Engineer: The binder covers a patch of helices and loops, mixing charged and hydrophobic side chains, on a DUF4274 domain-containing protein from Pannonibacter sp. SL95.

The target sequence is MEKTYPGIVEWLADQRPEVWHAIASQWNWDDYIEPLEWIAAQPESYTATVAVIFWVSTYGCDVWLHLGEDLDALNDSDPYVQAMFELIGRNAYNSVYKSGVISFRNADYIHIERAIESAFNEGKIDWKLSPHLIFSEGEPFSDAMLTDKEREEVEFALNGGFPD

The starting minibinder is STEADERFAEAIAESLAAAFMDDPDAARAAVEQSELVELTHDGRSVRVPKDDILSSYERARDGGEQSQASPRFVTEYFKILLAGLVEDYLP

Folding the sequences together gives this model.
């Protein structure tokens, strides 16, 4: 009998936030980004998890150059990545996510922070860069935080095993 | 930035953060002596505006209070802010 699988977002919804972190930290951005969008929308996500998504968003898109702009007017940017970046920025600023479990740090923040501060001072956005997106306390993430089954399913997910 | 730049910035950040955590009034007074503070490690130097150093300290203090973070948070956050700041002023 052929085995059927849930959609990847349906599967994520049944997982612990440590699994969400494993997915977010290893996701291939050449794939569709709906799993990352879903994780970023969850208040139960660790701040370290969404920090990974937040900073990686800046590597292939000029998200900091378009803060607060009409997403329909973007022609050279990915409006979905833009919306996710700004969602995480706003949520972290409002302390939505869970801190103190998985650690995160990024010393390459100044370039992006200056753009965020400028957009905030110009009234284009209503949030500033959260300290926890620069530094979040906790333990460094490791595979030891996952069960054997969770590690197997994460590998399956990262190889495109779950549909959608 | 290079690995050498990163190591230099982290060393400066460690030393400067330690000074502020040990005696913030003394550290503030020392920083206030010049508009551009010369920071040296192993014969290499960088010049950083005093106001950028002082505002980084206040940001670390404010961020720790707003986040209800552990006592260690202010020290570690300040080191990260300083390292980024130092790298920004390197040639």

Analyst: Its fourth helix lies along target I110, P131, I134 and F135, while its third reaches target E113 and H132. All structures and binding effects here are model predictions, so experiments may disagree.

Engineer: Rate D to Y at position 88 of the binder.

Analyst: Strongly beneficial, by prediction. In helix 4, D88 touches target I110 and forms a salt bridge with target R114. Tyrosine packs against both and hydrogen-bonds to the arginine, which also pairs with binder D52. The ring probably adds buried surface while the charge stays satisfied. This mutant becomes the current lead.

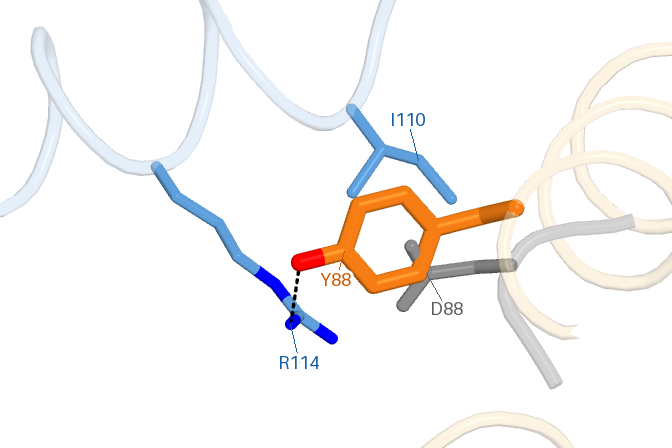
D to Y at position 88 beside target I110 and R114, with the old side chain gray, the new orange and target residues blue. In every panel, a dashed line is a polar contact in that particular model; the text follows the consensus of the predictions, so the two can differ.

Engineer: Gain, loss or no change from A to S at position 69?

Analyst: No real change is predicted. This loop alanine only grazes target E137, and serine merely brushes that residue and target H132, its hydroxyl finding no partner there. The lead stands.

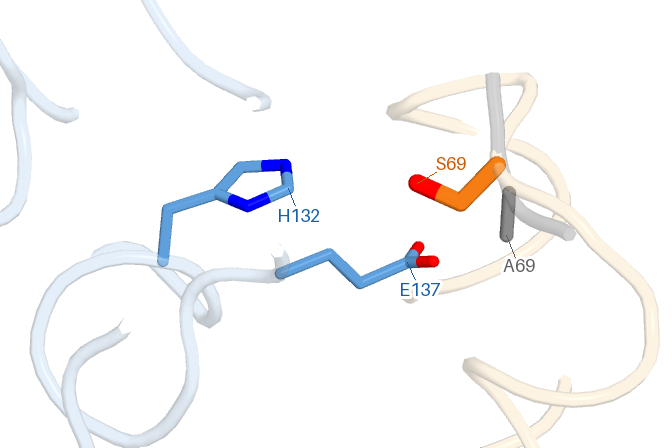
A to S at position 69, near target H132 and E137.

Engineer: Do D to E at position 52 and F to E at position 73 make a weaker binder?

Analyst: Not weaker, just about equivalent in the prediction, so neither is kept. In helix 4, F73 rests on target H132, F135 and E137. Glutamate retains those, reaches target S136, and hydrogen-bonds to H132 and the E137 backbone, though near E137's like charge. The pose shifts, and position 52 in helix 3 loses target R114. Gains and losses may cancel.

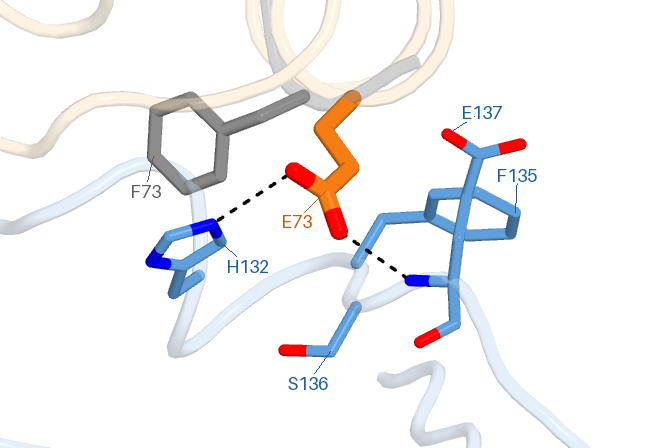
F to E at position 73, old binder laid onto the new pose, with target H132, F135, S136 and E137.

Engineer: Say whether binding rises with D to G at position 42, D to E at position 52 and I to L at position 80.

Analyst: It doesn't; predicted binding falls, and the lead stays. Loop position 42 has no lasting target contact either way, and E52 preserves the bridge to target R114. In helix 4, leucine adds target N106 and I134 to isoleucine's R105, A107 and F135, but binder L81 loses I134. This mutant alone cannot assign blame.

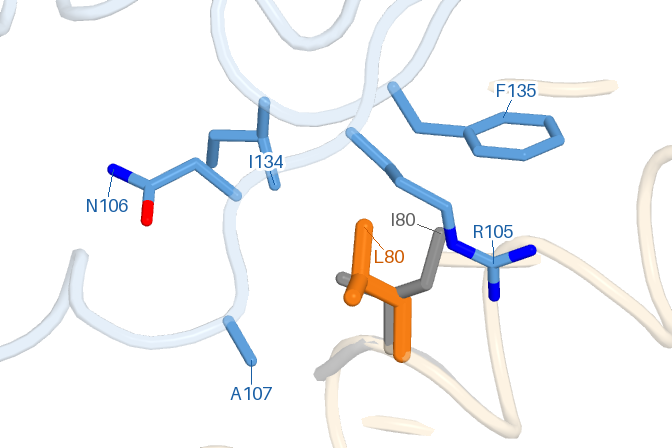
I to L at position 80, among target R105, N106, A107, I134 and F135.

Engineer: Rate I to L at position 80 by itself.

Analyst: Harmful, the prediction says, so it could account for the previous loss. Leucine makes the same wider contacts, but binder Y88 lets go of target R114. Its different branching may unsettle the helix farther along.

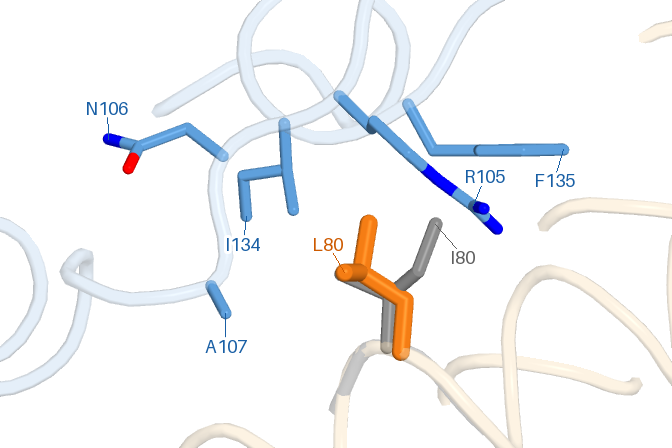
I to L at position 80 alone, with target R105, N106, A107, I134 and F135.

Engineer: Gain, loss or no change from F to M at position 73?

Analyst: A large predicted loss. Methionine keeps only target E137, giving up H132 and F135. Hydrophobicity apparently isn't enough: a flexible chain fails to cover what the flat ring does.

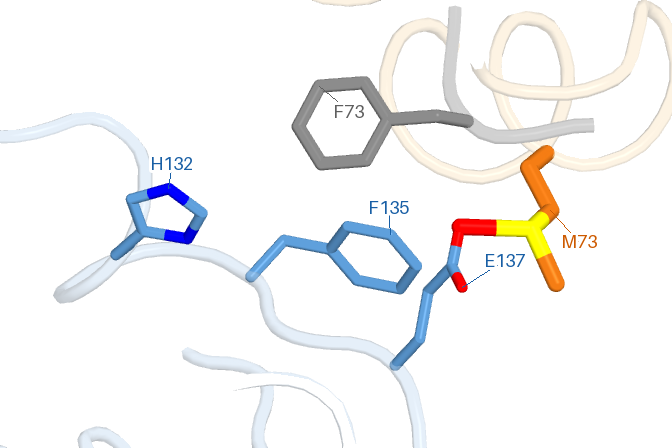
F to M at position 73, beside target H132, F135 and E137.

Engineer: Is the binder weaker with L to V at position 54 and F to E at position 73?

Analyst: Not weaker; predicted stronger, in fact, and this becomes the current lead. E73 again hydrogen-bonds to target H132 and the E137 backbone. The pose shifts, with binder R59 bridging to target E117 and binder Q66 meeting target Y93, while D52 leaves target R114. Position 54 in helix 3 makes no sustained contact, yet E73 brought no gain alongside E52, so neither replacement earns sole credit.

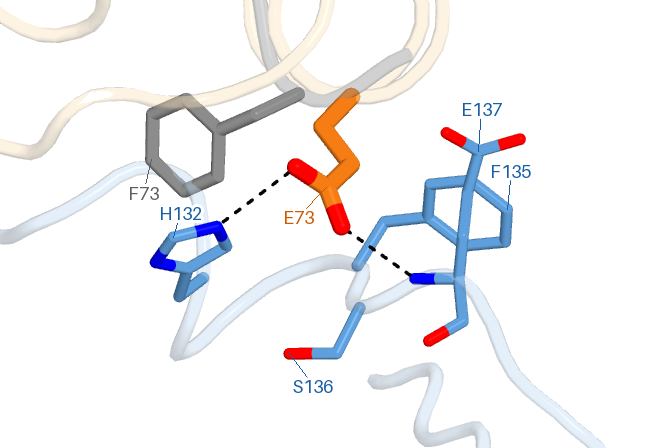
F to E at position 73, old binder laid onto the new pose, against target H132, F135, S136 and E137.

Engineer: Say whether E to M at position 76 raises binding.

Analyst: It doesn't; it lowers predicted binding sharply. E76 in helix 4 pairs with target R105 and leans on target F135. Methionine keeps the packing but cannot form the salt bridge, the likely cause. Binder S67 also loses its hydrogen bonds to the backbone of target A92 and Y93.

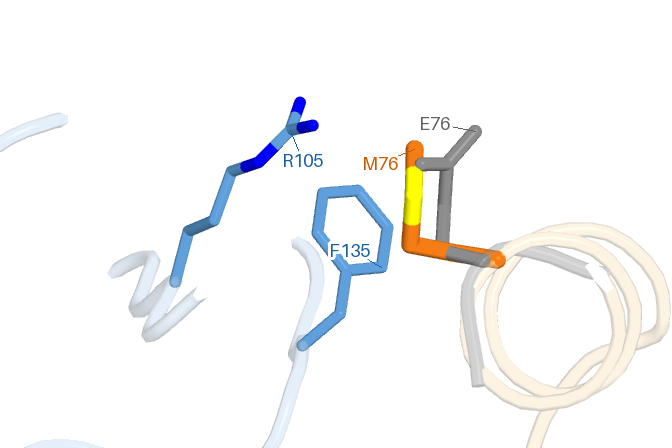
E to M at position 76, with target R105 and F135.

Engineer: Rate Q to D at position 66 with S to T at position 67.

Analyst: Predicted to be very harmful. These helix 3 residues form a hydrogen-bond network, Q66 with target N94 and S95, and S67 with target A92, Y93, S95 and S130. Aspartate loses steady contact, and threonine only packs against target P131. Shorter reach or the added methyl could be responsible.

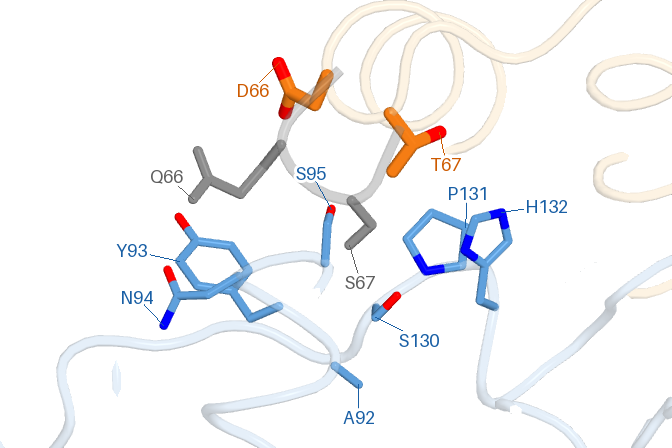
Q to D at position 66 and S to T at position 67, near target A92 through S95 and S130 through H132.

Engineer: Gain, loss or no change from R to H at position 59, G to Q at position 64 and S to K at position 70?

Analyst: A large predicted loss, with no reliable placement of the binder. In the lead, R59 bridges target E113 and E117, G64 skims target P131, and loop residue S70 hydrogen-bonds to target E137. Shorter, mostly neutral histidine would struggle to replace arginine, but the culprit is uncertain.

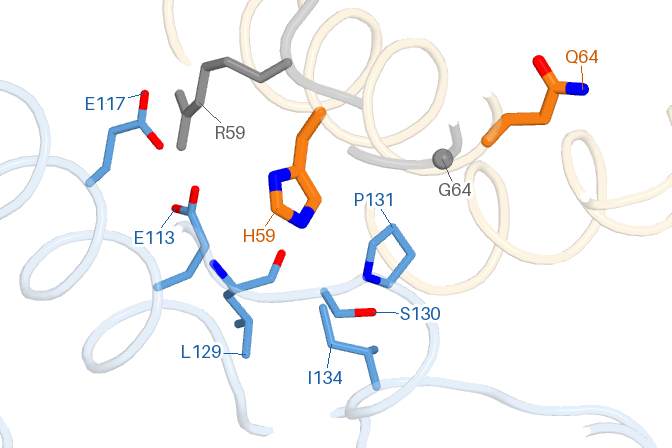
R to H at position 59 and G to Q at position 64, with target E113, E117, L129, S130, P131 and I134.

Engineer: Does E to D at position 73 weaken the binder?

Analyst: Yes, it is predicted to be much weaker. Aspartate loses target H132, F135 and S136 yet stays near the negative E137. The pose moves, and binder R59 loses target E117. The shorter acid seems to keep the repulsion without reaching the hydrogen bonds that offset it.

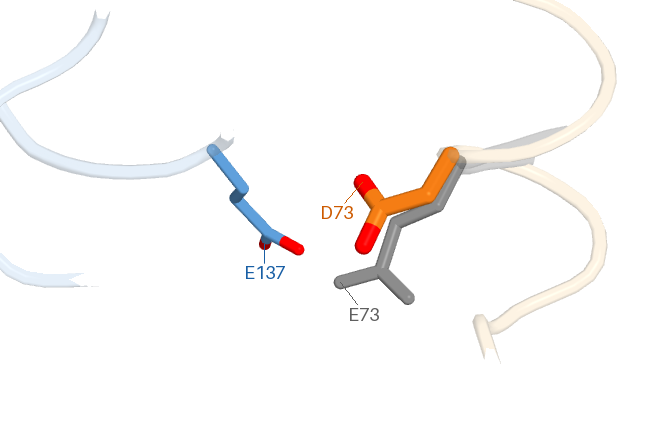
E to D at position 73, old binder laid onto the new pose, beside target E137.

Engineer: Say whether binding rises with G to L at position 64, E to A at position 73 and L to I at position 85.

Analyst: It doesn't; predicted binding drops, so the lead holds. L64 gains target F135 and I85 gains target I110. Alanine touches target F135 and E137 but loses H132, and the shifted pose separates binder R59 from target E117. The added packing may not repay those polar losses.

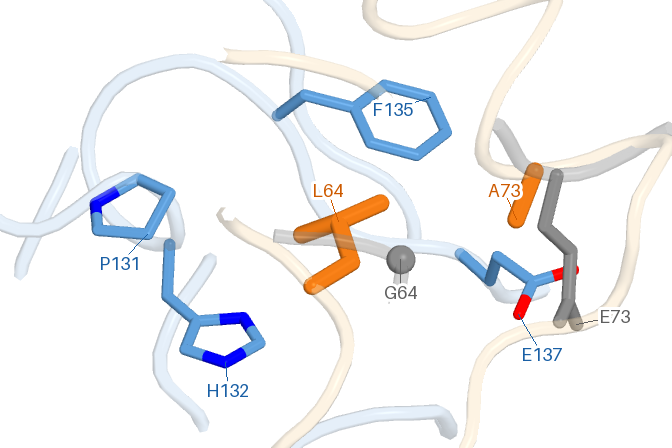
E to A at position 73 and G to L at position 64, old binder laid onto the new pose, with target P131, H132, F135 and E137.

Engineer: Rate K to R at position 50, R to E at position 72 and Y to D at position 88.

Analyst: Beneficial, by prediction, and all three enter the current lead. Y88 only grazes target R114 in this pose, whereas aspartate restores the salt bridge, a plausible gain. Position 50 has no persistent contact. Position 72 in helix 4 loses target F135 and trades its bridge to target E137 for a like-charge approach, so its contacts don't explain the improvement.

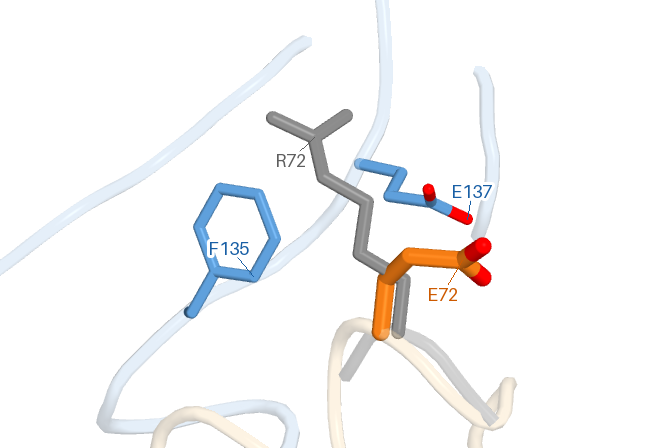
R to E at position 72, beside target F135 and E137.

Engineer: Gain, loss or no change from Y to W at position 77?

Analyst: A heavy predicted loss. Y77 in helix 4 packs against target P131 and I134 and hydrogen-bonds to target E113. Tryptophan keeps the hydrophobic partners but loses E113, and binder S67 slips from target A92 and Y93. The hydroxyl probably matters, as may the smaller ring.

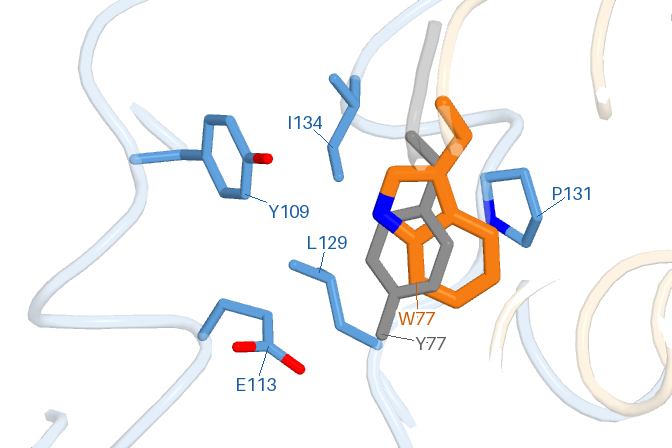
Y to W at position 77, among target Y109, E113, L129, P131 and I134.

Engineer: Is the binder weaker with Q to H at position 66, I to F at position 80 and D to Q at position 88?

Analyst: Not weaker; predicted binding is about equivalent, and the lead is unchanged. Histidine still engages target Y93, N94 and S95. Phenylalanine spreads from target I110 onto A107, Y109, E113 and I134, while glutamine reduces the bridge with target R114 to a hydrogen bond. These effects may balance.

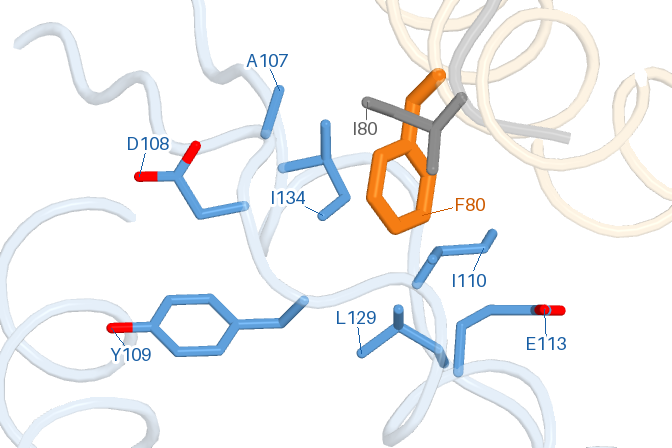
I to F at position 80, with target A107 through I110, E113, L129 and I134.

Engineer: Say whether S to A at position 67 with Y to F at position 77 raises binding.

Analyst: It doesn't; predicted binding falls steeply. Each replacement removes a hydroxyl. Alanine loses serine's hydrogen bonds to target A92, Y93, S95 and S130, and phenylalanine keeps its hydrophobic packing but loses target E113. Either or both could be responsible.

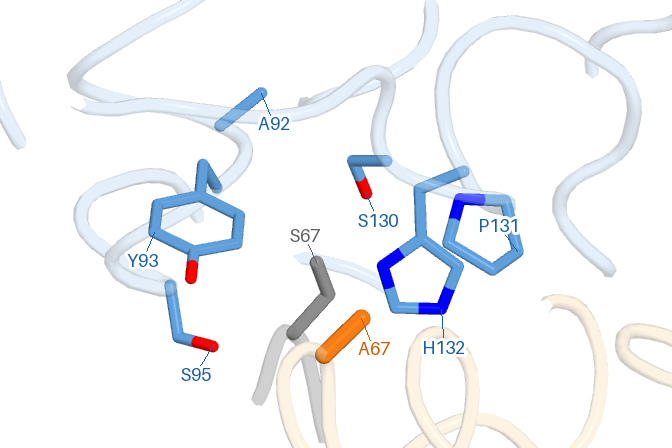
S to A at position 67, near target A92, Y93, S95, S130, P131 and H132.

Engineer: Rate Q to R at position 66, Q to G at position 68 and E to R at position 76.

Analyst: Very harmful in the prediction, which yields no trustworthy pose. In the lead, Q66 and loop residue Q68 both contact target S95, and E76 pairs with target R105. Arginine at 76 would face another positive charge, a plausible but unisolated cause.

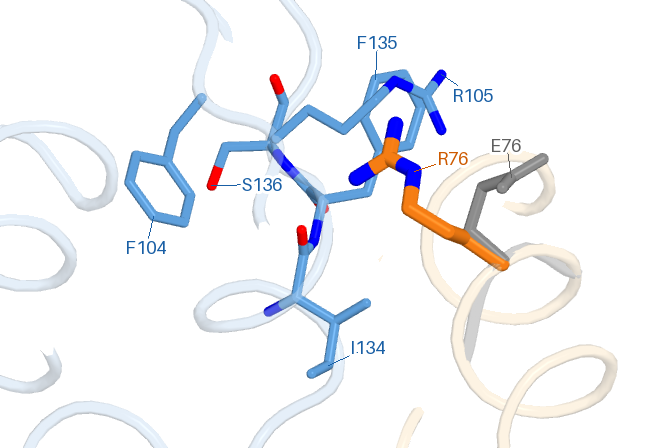
E to R at position 76, the mutant laid onto the earlier pose, with target F104, R105, I134, F135 and S136.

Engineer: Gain, loss or no change from L to V at position 85 and D to A at position 88?

Analyst: A large predicted loss. Leucine and valine alike scarcely reach target R114, but alanine forfeits the salt bridge to it, and binder E76 loses some packing on target R105. Leaving R114 without a side-chain partner at 88 is the likelier explanation.

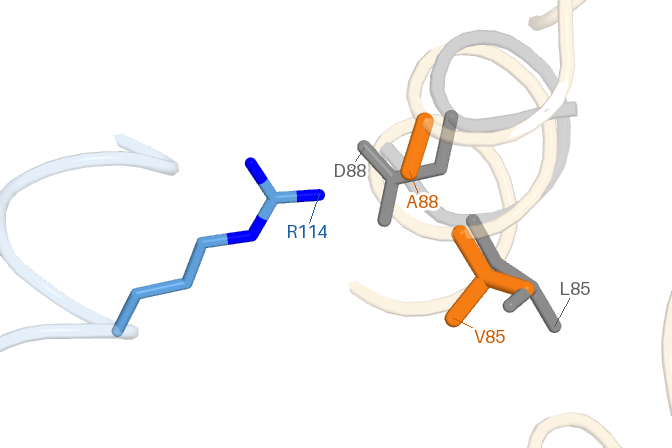
L to V at position 85 and D to A at position 88, beside target R114.

Engineer: Which design comes out best, and what does this target want?

Analyst: The best carries K to R at position 50, L to V at position 54, R to E at position 72 and F to E at position 73, with aspartate restored at 88. It is predicted to bind far better than the start, with a confidently modelled interface.

Its sequence is STEADERFAEAIAESLAAAFMDDPDAARAAVEQSELVELTHDGRSVRVPRDDIVSSYERARDGGEQSQASPEEVTEYFKILLAGLVEDYLP

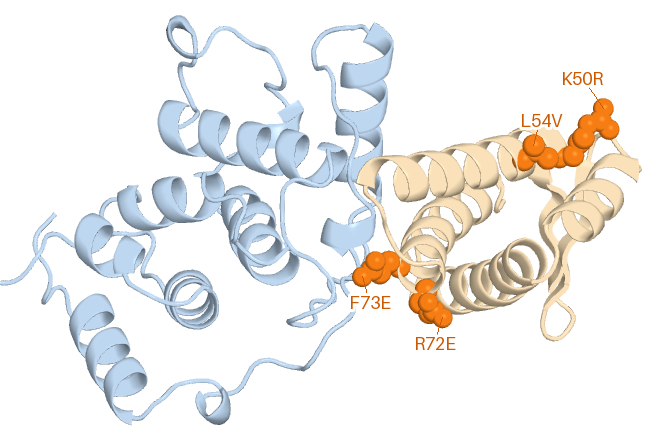
The final complex, target pale blue and binder pale orange, with side chains that differ from the start as orange spheres.

Analyst: The predictions favor well-placed polar groups around a hydrophobic patch. On the binder, they favor an acid at 76 for target R105, and tyrosine at 77 to cover target P131 and I134 while bonding to E113. Position 73 needs to reach target H132, as glutamate and phenylalanine do. Position 88 wants a hydrogen-bonding or acidic partner for target R114, with the choice apparently depending on the pose.

With less certainty, since those replacements come in groups, they favor arginine at 59 for target E113 and E117, serine at 67 for the target backbone around Y93, and glutamine or histidine at 66. They disfavor methionine or aspartate at 73, methionine at 76, tryptophan at 77 and, in the earlier pose, leucine at 80. Above all, they discourage giving up these hydrogen bonds and salt bridges for packing alone.